The target is a type II RES/Xre toxin-antitoxin system antitoxin from Chitinimonas.

Target sequence: MTAVLKRRAPAARQSAKPLLVQPAAVTAFANTPLSFVNEGAASQIAHIRRGISPAAVTVLADHLDMSRDALVKAVGLASSTVKARRTADKPLSTVETERLARVARVVIRAAQVFEDNAAALAWVKRPNRSLGGEMPLALLDTDAGIELVLDTLGRIENGITA

Starting minibinder sequence: MSSLSSEERERLLRRFPRFVRRLMAELLRNAEQGDEESDRLVRLFDDNMTDDFFEELFEEFARVVMENPDISDDELIEYFVRLLA

Here is the predicted structure of the unmutated complex.
């Protein structure tokens, strides 16, 4: 305990100086097939029902620093099915589109909570005992799963209160 | 530790959640870089998302801030990383 107080002078801890990374709340995923996640409910419903470009997989994978296959597997989608949509130049299904929209929503929320993109990305990819040992990305296949993930982020945001 | 006025406690309770979020963000970034102690500490938070744990954390936070009124959040984070290590 007292050792930290004796270290009042700035330590040369370069890795501990993250830049303030502002969440791009209204501009998150702007100019991508996922831009609709920032729009009103009617627009979101329409985009999800119609399906969006398979390029959305690349957008999220790049954002998360994951391969496309790793992302698709992590969120519980069938890799061969998603690859077939890309090859055929067809929209993602309703289920696939909603799954990616859930991913985008959770990523945006985590970035807002941590005020740190690197921390948010690490958190969504990391197994978590409070989530039953699953990574947050793996829980987005059900309504209960996404609610649990968002509730956990809310607890972190508020600190002491549940 | 000396008694806190209701007003002092309320101010500390408003600051505390942002401090916790920033502490967790630091640990998450360091764990991603391969720091094993940071990885252990993230798991400590994950395993102890309880009122008792956060109350203990808050009590130490309050003590340090009251004894060091000008302490920055960065200095507090460094202190708590060391304390919990």
């Amino acid at each position: 305990m007292t050792a930290v107080l004796k270290r009042r002078a700035p330590a040369a801890r370069q890795s501990a100086k993250p830049l303030l990374v502002q969440p791009a709340a209204v501009t998150a995923f702007a100019n991508t097939p996922l831009s609709f996640v920032n729009e009103g409910a009617a627009s979101q419903i329409a985009h999800i029902r119609r399906g969006i470009s398979p390029a959305a997989v690349t957008v999220l994978a790049d954002h998360l620093d994951m391969s496309r296959d790793a992302l698709v597997k992590a969120v519980g989608l069938a890799s061969s099915t998603v690859k077939a949509r890309r090859t055929a130049d067809k929209p993602l299904s309703t289920v696939e589109t909603e799954r990616l929209a859930r991913v985008a929503r959770v990523v945006i929320r985590a970035a807002q909570v941590f005020e740190d993109n690197a921390a948010a990305l690490a958190w969504v990819k990391r197994p978590n005992r409070s989530l039953g040992g699953e990574m947050p990305l793996a829980l987005l296949d059900t309504d209960a799963g996404i609610e649990l993930v968002l509730d956990t982020l809310g607890r972190i945001e508020n600190g002491i209160t549940a | 530790m000396s008694s806190l006025s209701s007003e002092e406690r309320e101010r500390l309770l408003r600051r505390f959640p942002r401090f916790v979020r920033r502490l967790m963000a630091e640990l998450l970034r360091n764990a991603e870089q391969g720091d094993e102690e940071s990885d252990r500490l993230v798991r400590l938070f994950d395993d102890n998302m309880t009122d008792d744990f956060f109350e203990e954390l808050f009590e130490e936070f309050a003590r340090v801030v009251m004894e060091n009124p000008d302490i920055s959040d960065d200095e507090l984070i460094e202190y708590f990383v060391r304390l919990l290590a």

Every structure and outcome here comes from a model's prediction, not from an experiment.

The first design changes the binder's aspartate 46 to glutamate, and the predicted change in binding is an increase. Asp46, in helix 2, rests against the target's Asn128 and makes a backbone hydrogen bond to Ser130. Glu46 keeps Asn128, forms a salt bridge with Arg126, and packs against Arg129 while hydrogen bonding to its backbone. The pose shifts, and binder Arg43 also meets Arg129. The longer acid probably reaches this positively charged loop more easily. This design becomes the running best.

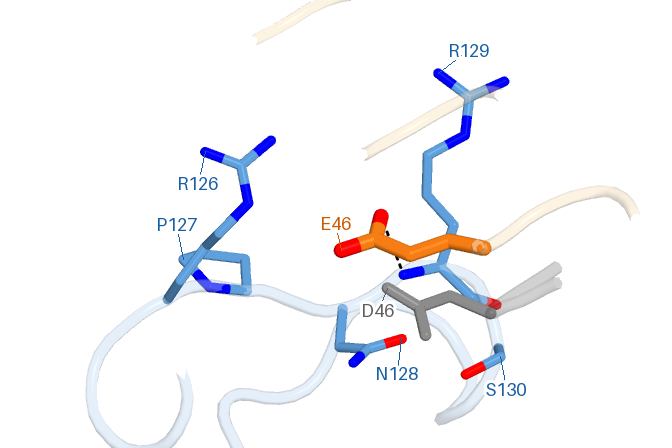
Aspartate 46 to glutamate, with the old side chain gray, the new one orange, and target residues Arg126 to Ser130 blue. Each close-up shows one of several predicted models, with close polar atoms joined by dashes; the text counts only contacts that most of the models share.

Alanine 31 to asparagine, in helix 1, is a probable impairment against this target. Both side chains only graze the target's Arg126, so although the pose moves, the contacts do not explain the loss. Ala31 stays.

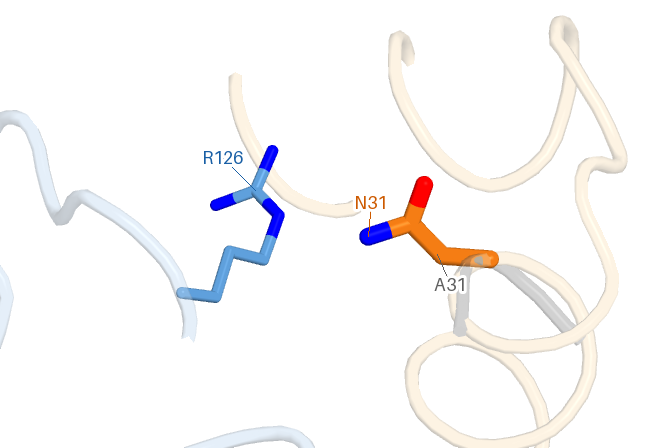
Alanine 31 to asparagine, beside target Arg126.

I'd call arginine 11 to asparagine neutral for predicted binding. The pose shifts, but neither residue at this helix 1 position holds a contact with the target, and the edit is dropped.

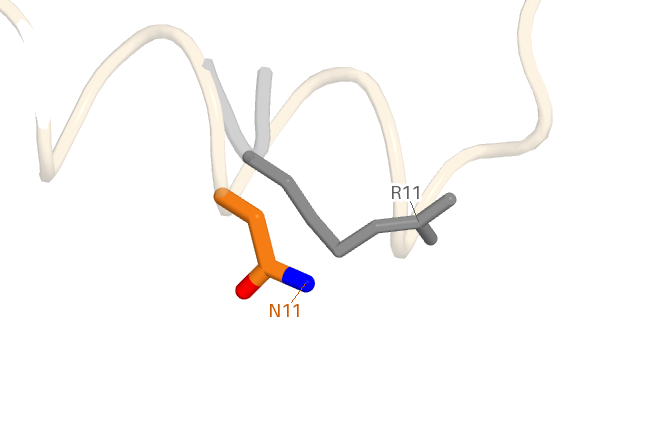
Arginine 11 to asparagine, with no target residue close enough to draw.

Given leucine 28 to phenylalanine, the model expects greatly diminished binding. Leu28, in helix 1, sits against a hydrophobic patch formed by the target's Phe114, Ala119 and Trp123. Phe28 keeps these neighbors and adds Arg126, in a shifted pose. The ring may be too bulky for a site that leucine already fits, so Leu28 remains.

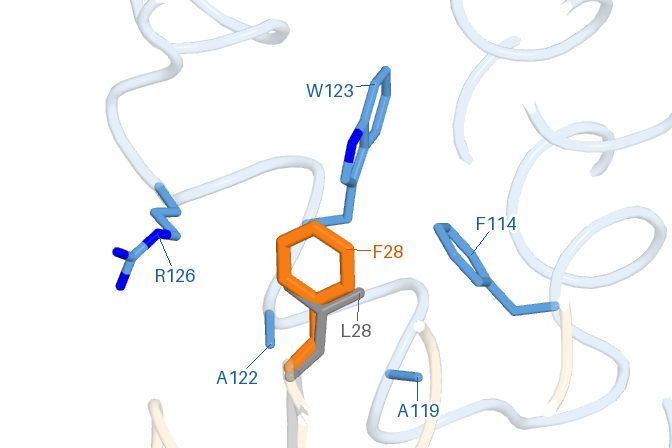
Leucine 28 to phenylalanine, among target Phe114, Ala119, Ala122, Trp123 and Arg126.

For phenylalanine 16 to leucine, the predicted change in binding is essentially none. Phe16, in helix 1, leans on the target's Ile160, while Leu16 loses that contact as the pose adjusts. The contact appears dispensable, but the edit offers no gain and is left out.

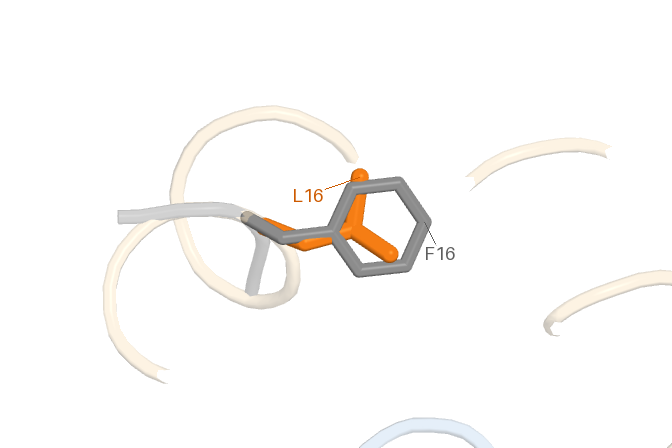
Phenylalanine 16 to leucine, with no target residue near enough to show.

Arginine 14 to alanine is a probable wash in the model. Neither the long, charged side chain nor the methyl group engages the target from this part of helix 1. The running best stands.

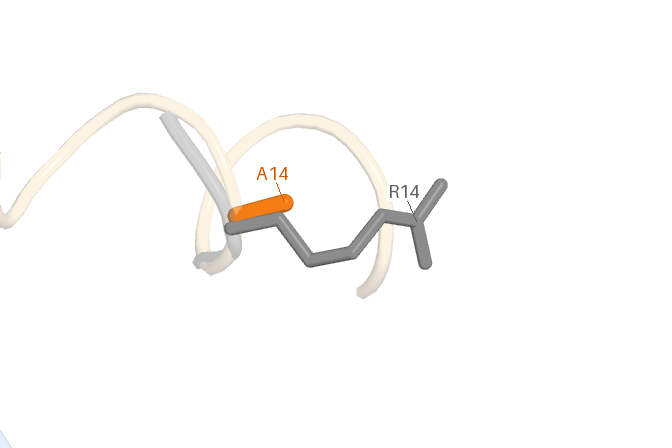
Arginine 14 to alanine, with no target residue within drawing range.

I'd rate leucine 4 to isoleucine as neutral for modelled binding. The pose moves, but this loop position near the binder's N-terminus has no lasting target contact with either isomer. Leu4 is retained.

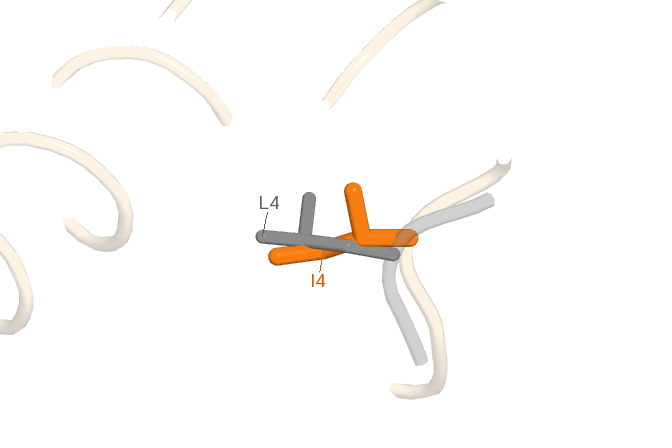
Leucine 4 to isoleucine, without any target residue close by.

With glutamate 56 to tryptophan, the model expects binding to be about unaltered. Glu56, in helix 3, touches the target's Leu5, whereas Trp56 finds no steady partner. The shifted pose also loses the salt bridge from binder Arg18 to target Glu115, suggesting that neither contact is essential. The edit is not kept.

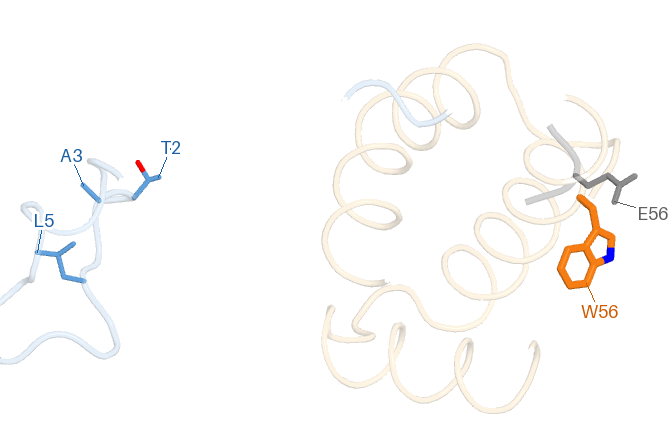
Glutamate 56 to tryptophan, near target Thr2, Ala3 and Leu5.

The next design combines arginine 43 to lysine with methionine 49 to phenylalanine, and predicted binding increases. Arg43, in helix 2, lies near the like charges of the target's Arg126 and Arg129. Lys43 still packs against Arg129 but is no longer as near Arg126 in the new pose. In the following binder loop, Met49 only brushes the target's Ser130, Arg155 and Ile156. Phe49 packs against these and Thr152, and makes a backbone hydrogen bond to Arg155.

Reduced repulsion and fuller packing are both plausible causes, but neither edit is tested alone. Both enter the running best.

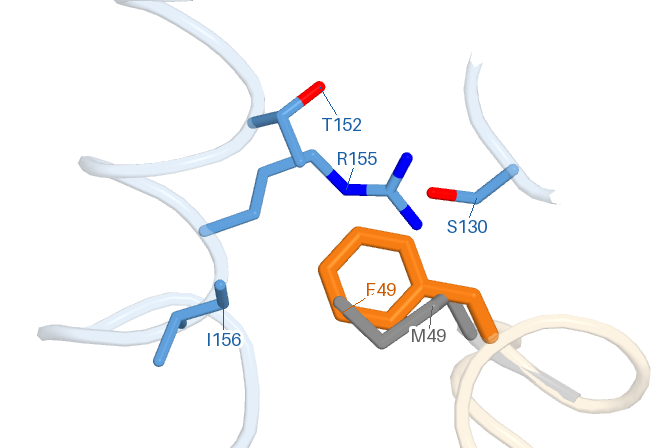
Methionine 49 to phenylalanine, against target Ser130, Thr152, Arg155 and Ile156.

Arginine 21 to glutamate is a probable impairment, and a large one. From helix 1, Arg21 hydrogen bonds to the backbone of the target's Val113 and Glu157 and packs against both, as well as Ile156. With Glu21, the model cannot place the binder confidently. Glutamate cannot donate those hydrogen bonds, and it would bring negative charge near the target's Glu115 and Glu157. Arg21 stays.

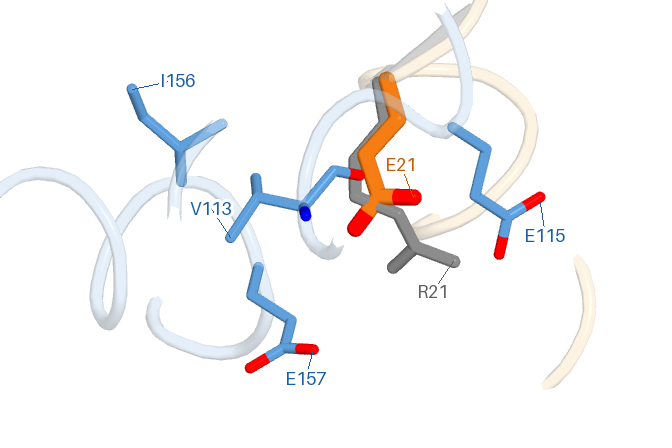
Arginine 21 to glutamate, laid onto the earlier pose beside target Val113, Glu115, Ile156 and Glu157.

I'd call leucine 28 to aspartate a heavy loser for predicted binding. Leucine's packing against the target's Phe114, Ala119 and Trp123 gives way to a complex with no reliable pose. Burying a charge there is likely costly. Together with the phenylalanine result, this suggests that the site needs both hydrophobicity and a suitable shape, so Leu28 is kept.

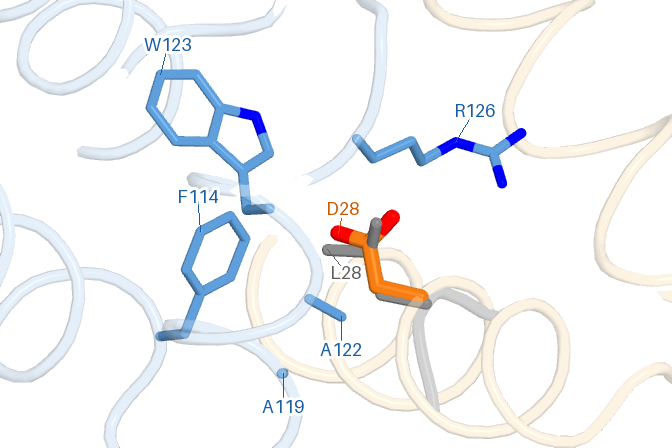
Leucine 28 to aspartate, laid onto the earlier pose among target Phe114, Ala119, Ala122, Trp123 and Arg126.

Given arginine 21 to tyrosine, the model expects sharply diminished binding. In a shifted pose, Tyr21 packs against the target's Phe114, Glu115 and Glu157 and hydrogen bonds to Glu115. It loses arginine's backbone hydrogen bonds and its packing against Val113 and Ile156. Like glutamate, tyrosine lacks the positively charged, hydrogen-donating tip that this site seems to need. The edit is discarded.

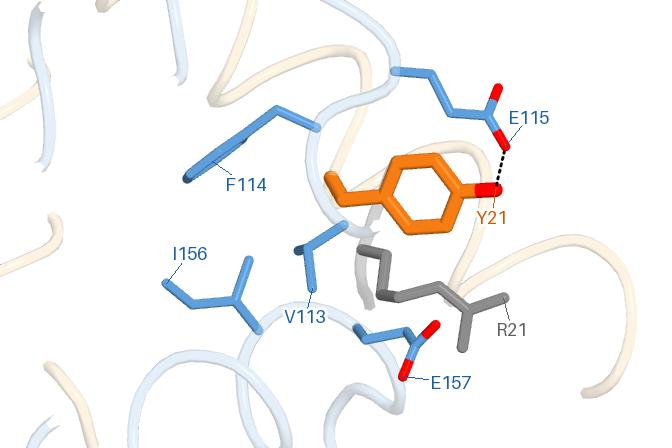
Arginine 21 to tyrosine, with target Val113, Phe114, Glu115, Ile156 and Glu157.

For aspartate 39 to glutamate together with glutamate 46 to serine, the predicted change in binding is a decrease. Glu39, in helix 2, keeps the salt bridge to the target's Arg126 but loses the backbone hydrogen bond to it. Ser46 touches only Asn128, giving up Arg126 and Arg129.

As the pose moves, binder Met24, Leu28 and Glu32 gain contacts with target Phe114, Ala122 and Arg126, respectively, while binder Arg29 leaves Ala119 and Lys43 leaves Arg129. A looser hold on the target's basic loop may explain the decline, though the edits' effects cannot be separated. Neither is carried forward.

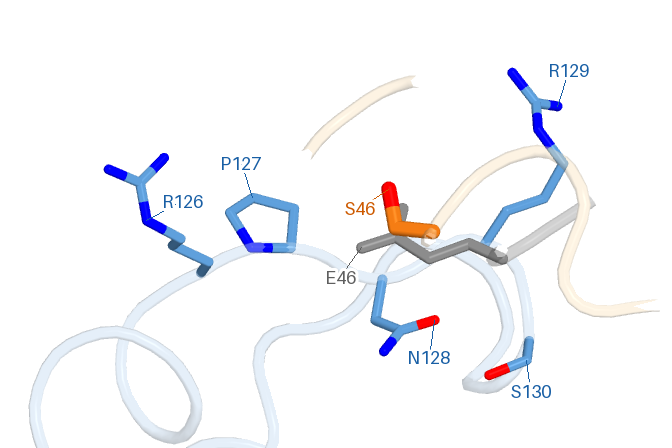
Glutamate 46 to serine, beside target residues Arg126 to Ser130.

Aspartate 51 to arginine is a probable improvement against this target. Asp51, in helix 3, has no steady target contact, and Arg51 only skims the target's Ile160 and Thr161. The pose shifts, bringing binder Pro17 against target Gly159. That adjustment or the reversed charge may help, but such light contacts leave the cause uncertain. Arg51 joins the running best.

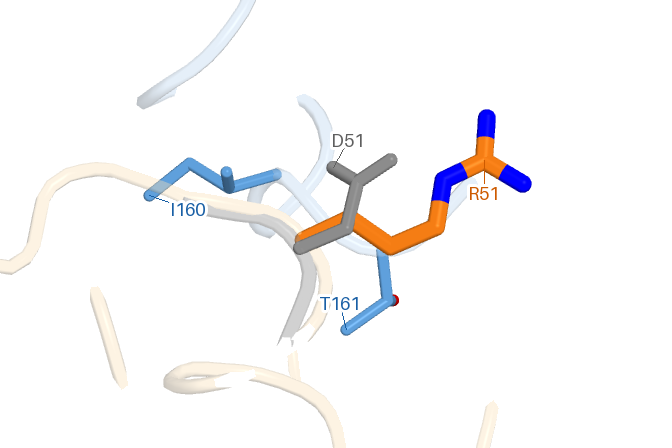
Aspartate 51 to arginine, near target Ile160 and Thr161.

I'd call glutamate 32 to alanine neutral for computed binding. Glu32, in helix 1, rests on the target's Ala122, which Ala32 hardly reaches. This contact seems to contribute little, and the running best is unchanged.

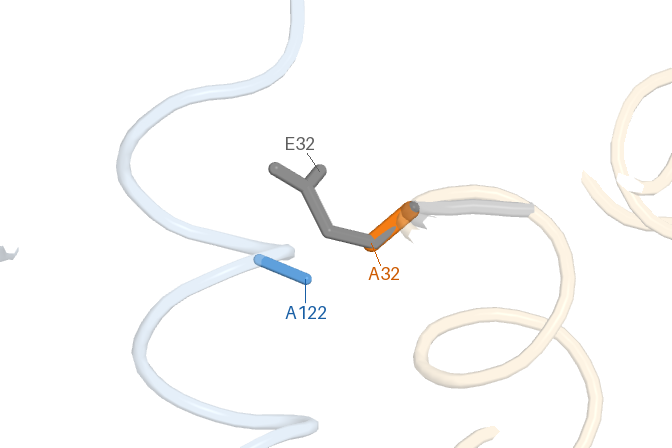
Glutamate 32 to alanine, next to target Ala122.

With arginine 63 to tyrosine, expected binding is roughly unaltered. Neither residue holds onto the target from this helix 3 position. The pose shifts and again loses the salt bridge between binder Arg18 and target Glu115, with no evident cost. Arg63 stays.

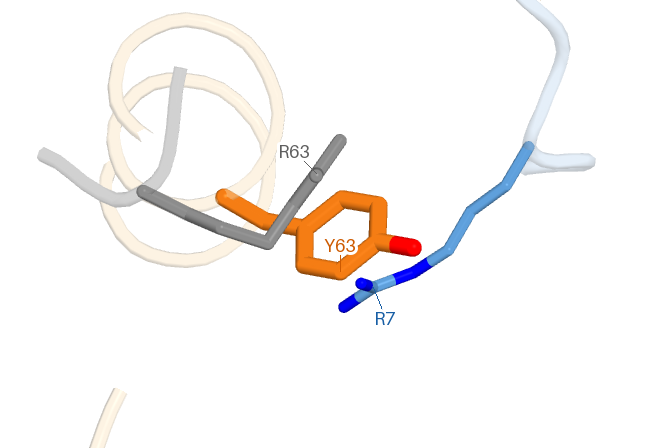
Arginine 63 to tyrosine, near target Arg7.

The best design overall carries arginine 43 to lysine, aspartate 46 to glutamate, methionine 49 to phenylalanine and aspartate 51 to arginine. Its predicted binding is far better than that of the starting design, and the model is confident in its interface.

Final sequence: MSSLSSEERERLLRRFPRFVRRLMAELLRNAEQGDEESDRLVKLFEDNFTRDFFEELFEEFARVVMENPDISDDELIEYFVRLLA

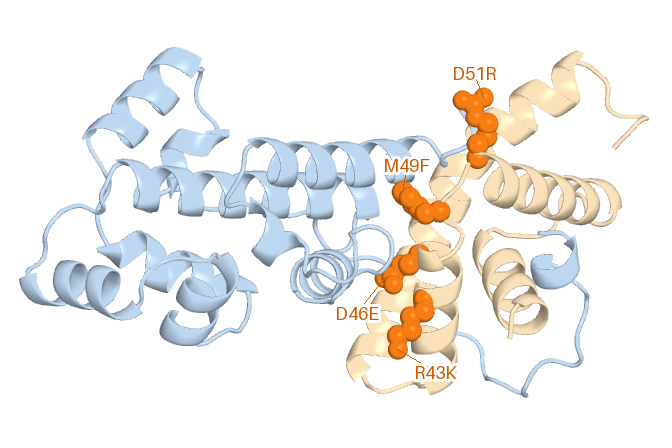
The final complex, with the target pale blue, the binder pale orange and the changed side chains as orange spheres.

Against this target, the predictions favor keeping the anchors in binder helix 1. Position 21 suits arginine, which bonds to the backbone of the target's Val113 and Glu157 and pairs with Glu115. Position 28 suits leucine, fitted against the target's Phe114, Ala119 and Trp123. Along helix 2, the favored design presents Asp39, Glu46 and Asp47 to the target's Arg126 and Arg129, with the longer acid preferred at 46.

The predictions also favor Phe49, packed against the target's Thr152, Arg155, Ile156 and Ile160, in combination with Lys43. Arginine is preferred to aspartate at binder position 51, for less certain reasons.

The edits to avoid, according to the model, are glutamate or tyrosine at binder position 21, phenylalanine or aspartate at 28, asparagine at 31, and the pairing of Glu39 with Ser46. Those tried at binder positions 4, 11, 14, 16, 32, 56 and 63 make little predicted difference.